# Designing a minibinder against a WbqC family protein

The target was a bacterial WbqC family protein: MKLAILQPNYIPWRGYFDLIGLVDVFVLYDDVQYTKDDWRNRNQILGPSGPFWLTIPVKTKGLMGQKINEVKVLQNNWQKKHWRSIEVNYQKAPFFKNYGSELFELYQNEFEFLIDVNKKFIFKICEWLGIRTKIICSSEIVYAGESASEKVLSICEVMGATEYLSGPSAKNYLNEKLFEQNSVKVNYMDYSKYKPYPQLFSGFESHPLSIIDLLFNCGSESIKYLLIPKSKSLSTAR

The starting binder: MMTREEALEQLADMADDLEYPSRYDEPLRELMEILERTFEAERNGDDDALRSALRDYRDFAAENDDFSGDYARLFDILLNR

Co-folded model of the target and the binder:
């Protein structure tokens, strides 16, 4: 049984979904500390002048050390603004109509917590990609450990994992011997194999954009630009 | 209070999100190179290299409006060993 764990991101890039699709169980690491300047509350989409950020406004003032699952979104018009940006920039994309109305409906939900935004969008995108991996939050798991490696291993043991699939940069901190001693094999993703895909605005084919850029431009052919085996997604991809 | 290993985990998560994009986006390539130097400095216990990476991260954030510089705290955690 293969397991991966990663912090929940806002409308993540295709590598995130490949990590989900290559395992049997994917754990959203929502009970670790929130840090700004990454992809928890933002991602890039493509406009005529190049990539730009969609950033969810979140409450951080006076809340140093809060966990990801404790982060609240501001109750301003960010959902309307994000949808308008997506609609304006992607309405002429070949497959915008395939996903656009469902994405609009997602933006109509009332959200208090960042984790609920990210979960709802990740689950819907998995549905569009035909990814059927079991997804669970780490906050729903009783696990232990003092170090990052011990916590991940404890999650693996509780879930019955025999293999842990990680992003490659975990080599810089992960105690692989600890996993080996507990009969959990560690493997690492190789993100170097991605191919560029057609885009509405040329010249940005290799930019690291939200998966929705791939979906709007390629539709059901999006799977050709992922690392997921066709057998895991082909029959249900839309 | 965040631990040293937790700080490294967060830096590694950022580096993984950058692995593909940094090949094609010069600001993100600069950030990725800062992170790679940070990991090497940490492996070697080289506090001077860590301080240099922190300065470079702060300069990067000052020059790139999309970044607040919040990750500087992670470097400070590594330096308090």
């Amino acid at each position: 049984m293969k397991l991966a764990i990663l912090q929940p991101n806002y409308i993540p890039w295709r590598g995130y979904f490949d990590l989900i699709g290559l395992v049997d169980v994917f754990v959203l690491y929502d009970d670790v500390q929130y840090t700004k300047d990454d992809w928890r509350n933002r991602n890039q989409i493509l406009g005529p002048s190049g990539p730009f950020w969609l950033t969810i406004p979140v409450k951080t003032k006076g809340l140093m050390g809060q966990k990801i699952n404790e982060v609240k979104v501001l109750q301003n018009n960010w959902q309307k603004k994000h949808w308008r940006s997506i609609e304006v920039n992607y309405q002429k994309a070949p497959f915008f109509k395939n996903y656009g109305s469902e994405l609009f409906e997602l933006y109509q939900n009332e959200f208090e917590f960042l984790i609920d935004v990210n979960k709802k969008f990740i689950f819907k995108i998995c549905e569009w990609l035909g990814i059927r991996t079991k997804i669970i939050c780490s906050s729903e798991i009783v696990y232990a450990g003092e170090s990052a490696s011990e916590k991940v291993l404890s999650i693996c043991e509780v879930m019955g994992a025999t293999e842990y699939l990680s992003g490659p940069s975990a080599k810089n901190y992960l105690n692989e011997k600890l996993f080996e001693q507990n009969s959990v094999k560690v493997n690492y993703m190789d993100y170097s194999k991605y191919k560029p895909y057609p885009q509405l605005f040329s010249g940005f084919e290799s930019h690291p954009l939200s998966i929705i850029d791939l979906l709007f431009n390629c539709g059901s052919e999006s799977i050709k630009y992922l690392l997921i085996p066709k057998s895991k997604s082909l029959s249900t991809a839309r | 209070m965040m631990t040293r290993e937790e700080a490294l985990e967060q830096l590694a998560d950022m580096a993984d999100d950058l692995e593909y994009p940094s090949r094609y986006d010069e600001p993100l390539r600069e950030l990725m190179e800062i992170l790679e130097r940070t990991f090497e400095a940490e492996r070697n216990g080289d506090d001077d290299a860590l301080r240099s990476a922190l300065r470079d991260y702060r300069d990067f954030a000052a020059e790139n409006d999309d970044f607040s510089g919040d990750y500087a705290r992670l470097f400070d955690i590594l330096l308090n060993r």

All structures and outcomes here were computed, and none was tested experimentally.

## 1. L8F and D25E

Binder Leu8 rested against target Tyr173, and binder Asp25 against target His207. According to the prediction, the L8F/D25E mutant bound far worse than the starting design, the first incumbent. No reliable binding arrangement emerged. Either larger side chain may have fitted poorly.

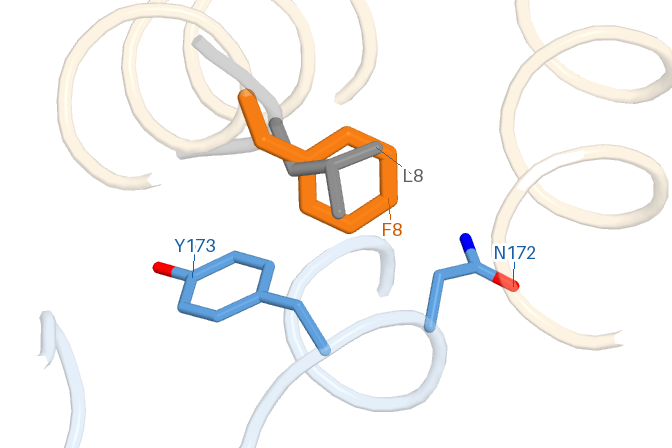
L8F near target Asn172 and Tyr173, with the old side chain gray, the new one orange and target residues blue. The close-ups each come from a single predicted structure, whose polar contacts are dashed; only those that persist from model to model count as bonds in the text.

## 2. E5L

Binder Glu5 hydrogen-bonded to the target's Ser147, Ser149 and Ala148 backbone, and lay against Ala148 and Tyr173. From what the model said, E5L likely diminished binding greatly. The binder could not be placed with confidence. Leucine's side chain cannot hydrogen-bond, so the swap probably removed a polar anchor.

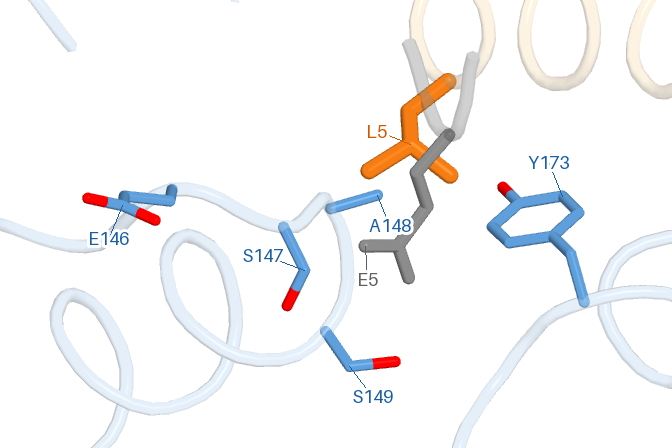
E5L beside target Ser147, Ala148, Ser149 and Tyr173.

## 3. D66E

Binder Asp66 touched and hydrogen-bonded to target Trp53, while its backbone bonded to target Arg42. D66E likely favored complex formation, and the mutant became the incumbent. Glu66 kept the backbone bond and the packing but lost the hydrogen bond to Trp53. Elsewhere, binder Met14 and Tyr20 gained contacts and Arg23 lost one. These changes did not clearly explain the improvement.

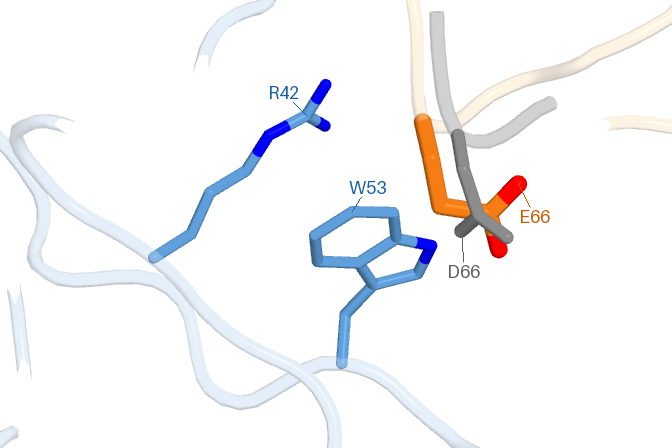
D66E beside target Arg42 and Trp53.

## 4. D13E

Binder Asp13 hydrogen-bonded to target Gln7. The D13E mutant was predicted to bind far worse than the incumbent. Glu13 kept that bond and also pressed against target Leu6 and Gln7, but binder Glu5, Glu6 and Met14 lost packing. The extra methylene may have nudged helix 1 out of position.

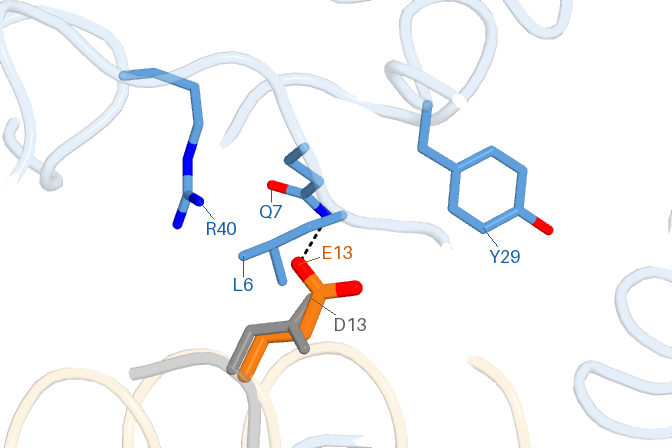
D13E among target Leu6, Gln7, Tyr29 and Arg40.

## 5. L8I

This swap returned to binder Leu8, which leaned on target Tyr173. By the model's account, L8I likely weakened binding sharply. Ile8 still touched Tyr173, but binder Asp17 lost its salt bridge to target Arg40. Isoleucine branches closer to the backbone, so shape may have mattered here beyond hydrophobicity.

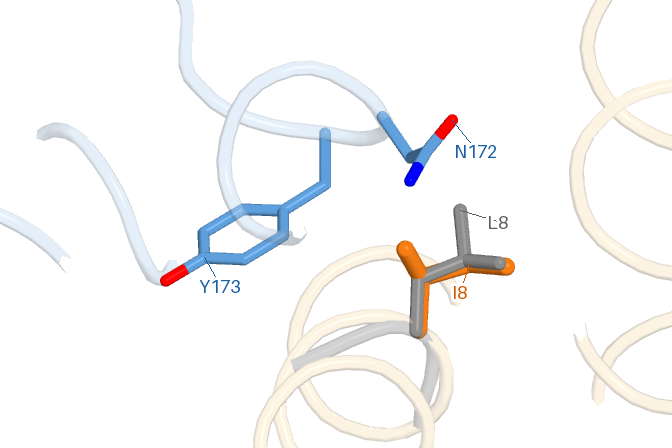
L8I near target Asn172 and Tyr173.

## 6. E5R and D13N

Binder Glu5 bonded to the target's Ser147–Ser149 stretch, and binder Asp13 to target Gln7. Together, E5R and D13N likely disfavored complex formation strongly. No dependable complex was modelled. One swap reversed a charge and the other neutralized one; losing Glu5's hydrogen-bond acceptors would fit the E5L result, though neither swap was isolated.

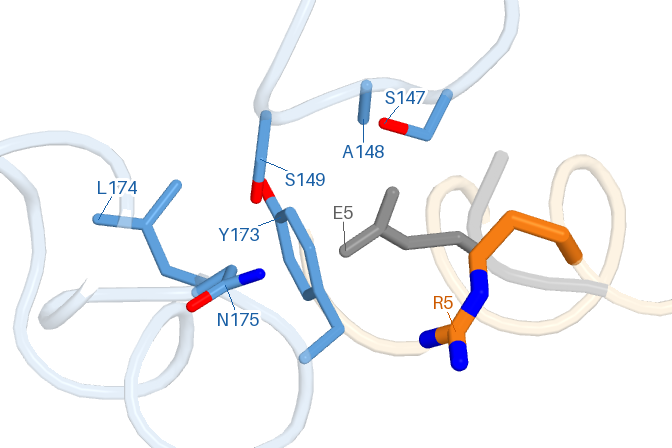
E5R near target Ser147, Ala148, Ser149 and Tyr173.

## 7. D25A and F67L

Binder Asp25 now hydrogen-bonded to target His207, and binder Phe67 lay against target Asp37. According to the prediction, the D25A/F67L mutant bound much more weakly than the incumbent. Its placement was uncertain. Losing the carboxylate, the aromatic ring or both could have been responsible.

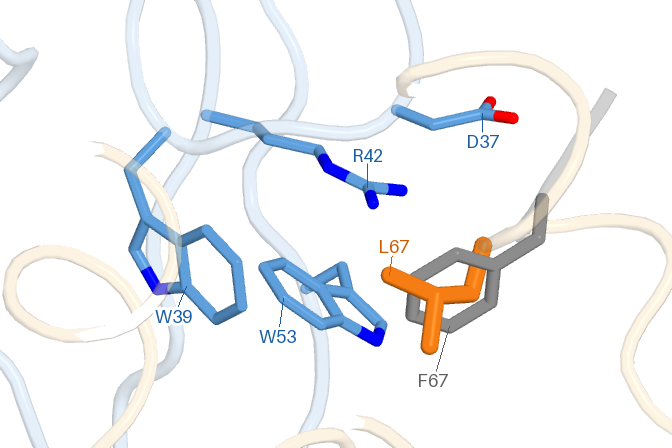
F67L laid onto the earlier design's pose, near target Asp37, Trp39, Arg42 and Trp53.

## 8. L28Y

Binder Leu28 only grazed target Gln44. The model indicated that L28Y likely diminished binding. Tyr28 hydrogen-bonded to Gln44 and touched target Pro208, but binder Met14 lost contact with target Asp37 and Asp38, and binder Tyr57 lost its bond to Asp37. Accommodating the ring apparently cost more than it gained.

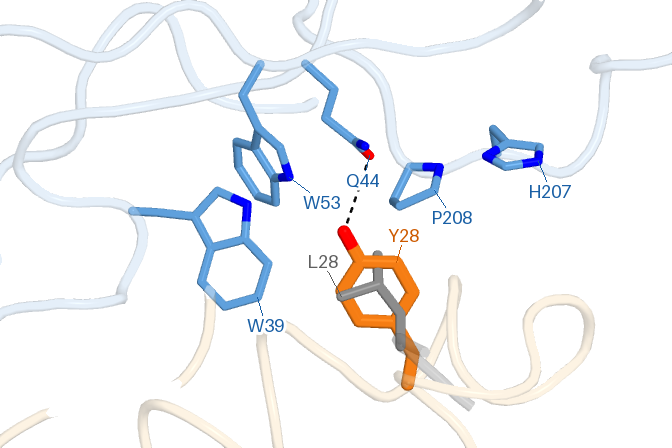
L28Y near target Gln44, His207 and Pro208.

## 9. E9K and D16E

Binder Glu9 lay against target Ala148 and Tyr173. Binder Asp16 fitted against the target's Gly167–Ser169, hydrogen-bonding to Ser169's side chain and backbone. E9K with D16E likely disfavored complex formation heavily. No trustworthy arrangement resulted. The reversed charge or the longer acid may each have unsettled helix 1.

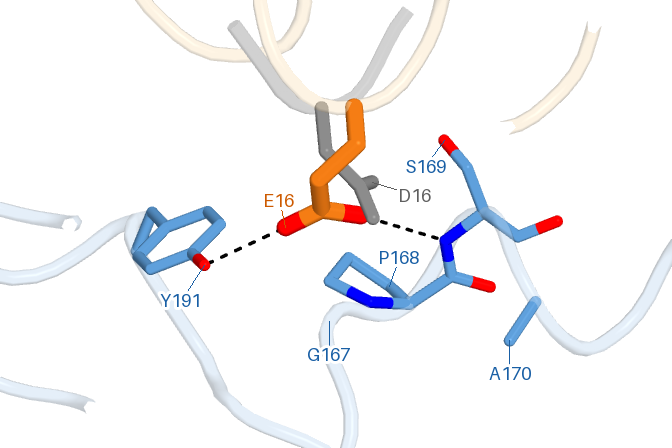
D16E beside target Gly167, Pro168 and Ser169.

## 10. D16H and D17L

Next to the binder's Ser169-bonding Asp16, Asp17 touched target Trp39 and formed a salt bridge with target Arg40. Predicted binding for the D16H/D17L mutant fell far below the incumbent's. The binder sat differently, with His16 on target Ala148 and Tyr173, and Leu17 on target Thr35, its backbone bonding to Arg40. The two acids had probably helped fix the helix's position.

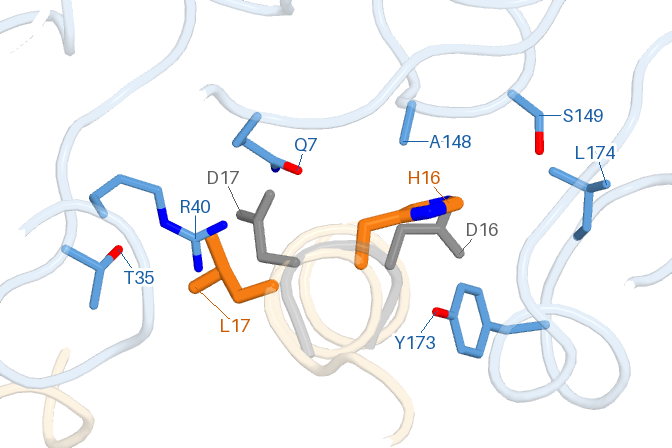
D16H and D17L, with the old binder laid onto the new pose, near target Thr35, Arg40, Ala148 and Tyr173.

## 11. E19L

Binder Glu19 made only glancing contact with target Pro168 and Tyr191. From what the model said, E19L likely reduced binding. Leu19 settled against Pro168, but binder Met14 left target Asp37 and Asp38, and binder Leu18 left target Trp39. The new hydrophobic contact may have pulled the helix away from that loop.

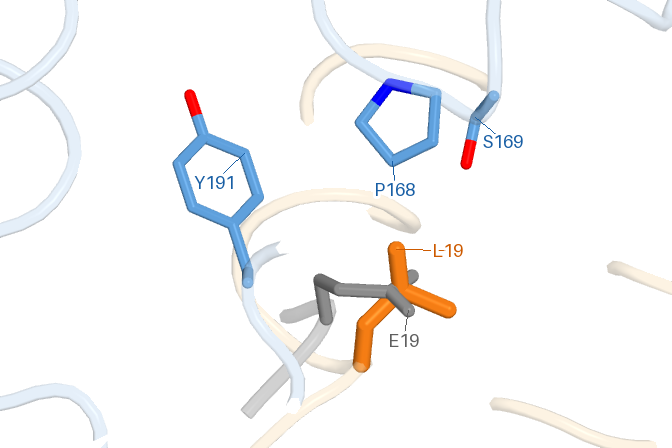
E19L near target Pro168, Ser169 and Tyr191.

## 12. E9R and D70M

Binder Glu9 touched target Ala148 and Tyr173, while binder Asp70 hydrogen-bonded to target Lys36 and Asp37. E9R with D70M likely disfavored complex formation. Arg9 additionally reached target Gln7 and Tyr29, but Met70 merely rested on target Asp38, and binder Glu6 lost its salt bridge to target Lys151. The lost polar links plausibly outweighed the added packing.

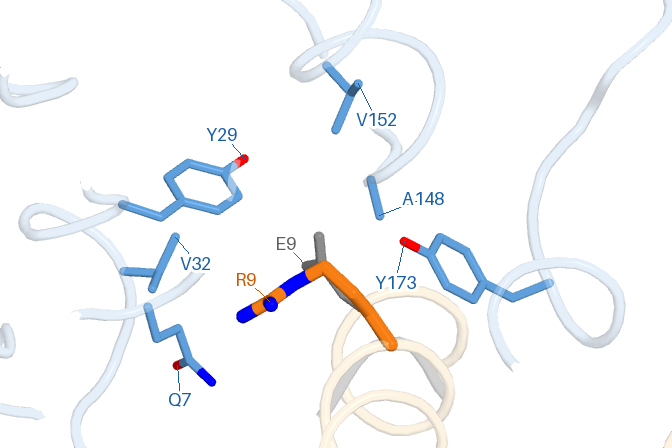
E9R among target Gln7, Tyr29, Ala148 and Tyr173.

## 13. E9D and D16E

These swaps shortened binder Glu9, at target Ala148 and Tyr173, and lengthened binder Asp16, at target Ser169. According to the prediction, this mutant bound worse than the incumbent. The binder shifted, putting Asp9 against target Ser147 and Glu16 against Tyr173. Both charges were preserved, which suggested that side-chain length mattered at one position or both.

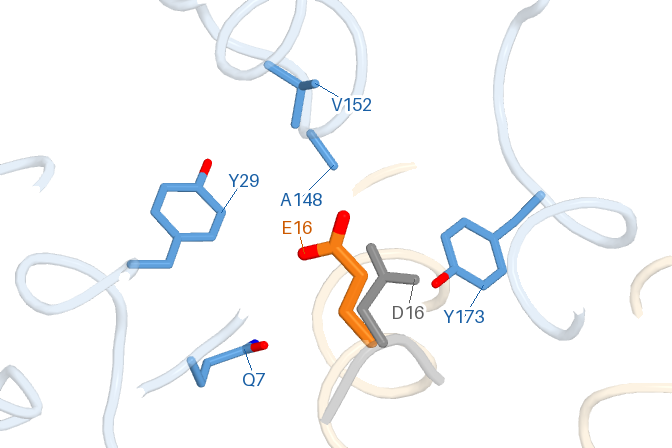
D16E, with the old binder laid onto the new pose, near target Gln7, Tyr29, Ala148 and Tyr173.

## 14. E9L

Here binder Glu9, against target Ala148 and Tyr173, was swapped alone. By the model's account, E9L likely diminished binding severely. Leu9 kept only the Tyr173 contact, and binder Met14 lost target Asp37. Glutamate's particular reach and polar tip may have suited this spot, although it had made no evident hydrogen bond.

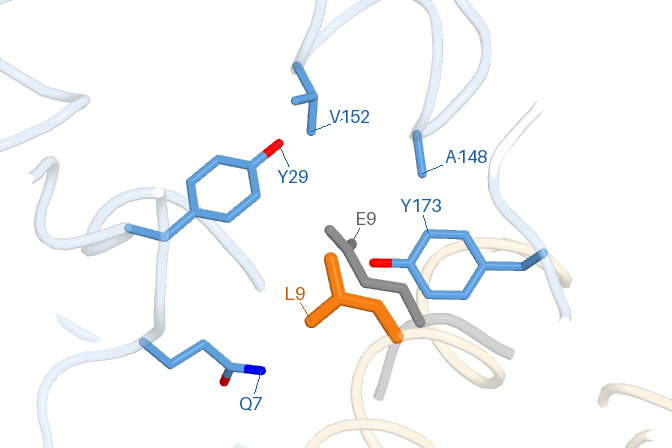
E9L among target Gln7, Tyr29, Ala148 and Tyr173.

## 15. G69F

The backbone of binder Gly69 hydrogen-bonded to target Asp37. G69F likely disfavored complex formation by a wide margin. Phe69 touched target Asp38, Trp39, Arg42 and Trp53, but the Asp37 bond disappeared, and binder Glu5, Glu6 and Glu9 lost packing at target Ala148 and Ser149. The ring probably acted as a wedge where glycine had allowed close approach.

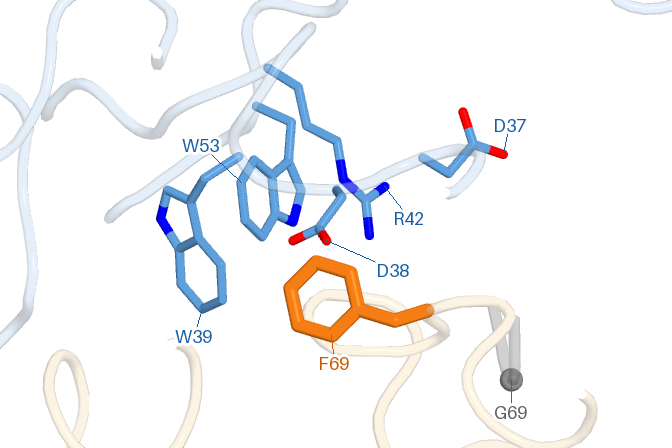
G69F, with the old binder laid onto the new pose, near target Asp37, Asp38, Trp39, Arg42 and Trp53.

## 16. Y71K and L74E

Binder Tyr71 lay along the target's Thr35–Asp38 loop and hydrogen-bonded to Asp38; binder Leu74 had no consistent target contact. The Y71K/L74E mutant was predicted to bind better than the incumbent, and replaced it. Lys71 formed a salt bridge with Asp38 and hydrogen-bonded to Thr35 and the Lys36 backbone, while Glu74 just brushed Thr35. Binder Asp13 traded target Gln7 for a salt bridge with target Arg40. A positive charge plausibly suited the loop's two aspartates, though neither swap was tested alone.

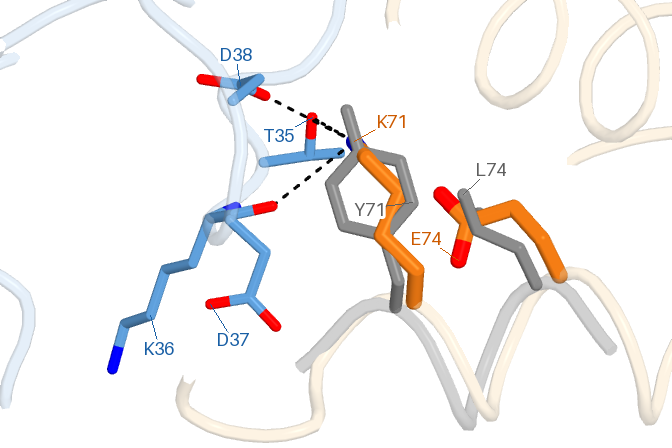
Y71K and L74E beside target Thr35, Lys36, Asp37 and Asp38.

## 17. M14A and R73E

Binder Met14 rested on target Asp37, and binder Arg73 skimmed target Gln33. From what the model said, M14A with R73E likely diminished binding greatly. Ala14 scarcely reached target Trp39, and Glu73 had no lasting contact. Binder Asp70 and Lys71 lost hydrogen bonds to target Lys36 and Thr35, respectively, suggesting a looser hold on that loop.

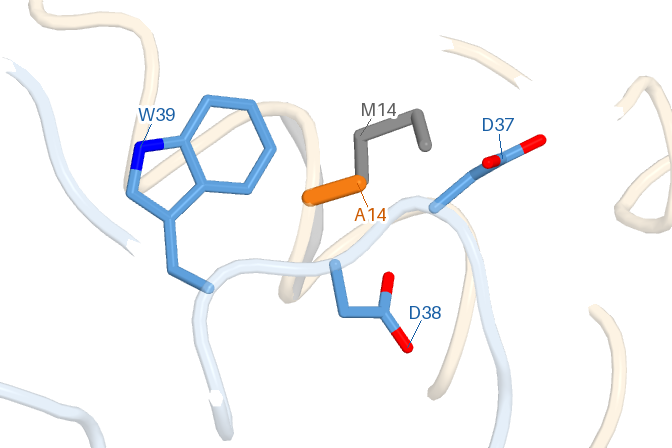
M14A near target Asp37, Asp38 and Trp39.

## What this target wants from a binder

The best design, mutant 16, carried D66E, Y71K and L74E and was predicted to bind far better than the start: MMTREEALEQLADMADDLEYPSRYDEPLRELMEILERTFEAERNGDDDALRSALRDYRDFAAENDEFSGDKAREFDILLNR

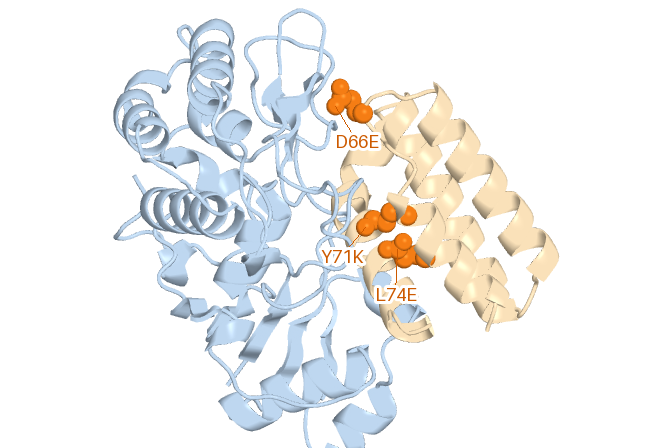
The final complex, with the target pale blue, the binder pale orange and side chains differing from the start as orange spheres.

Along binder helix 1, the predictions favored acids of particular lengths: Glu5 at target Ser147 and Ser149, Glu6 at Lys151, Glu9 at Ala148 and Tyr173, Asp13 at Arg40, Asp16 at Ser169, and Asp17 at Asn9 and Trp13. Between them, binder Leu8 supplied hydrophobic packing on target Tyr173, and Met14 on target Asp37.

The other main anchor was binder residues 66–71. Here the predictions favored Glu66 against target Trp53, glycine at 69, the hydrogen bonds from residues 68–70 to target Lys36 and Asp37, and Lys71, introduced with Glu74, facing target Asp38.

They disfavored replacing helix 1's acids with hydrophobic or basic residues, adding bulk at binder positions 28 and 69, and even the conservative swaps L8I and D13E. Extra local contacts repeatedly failed to improve predicted binding when either anchor loosened.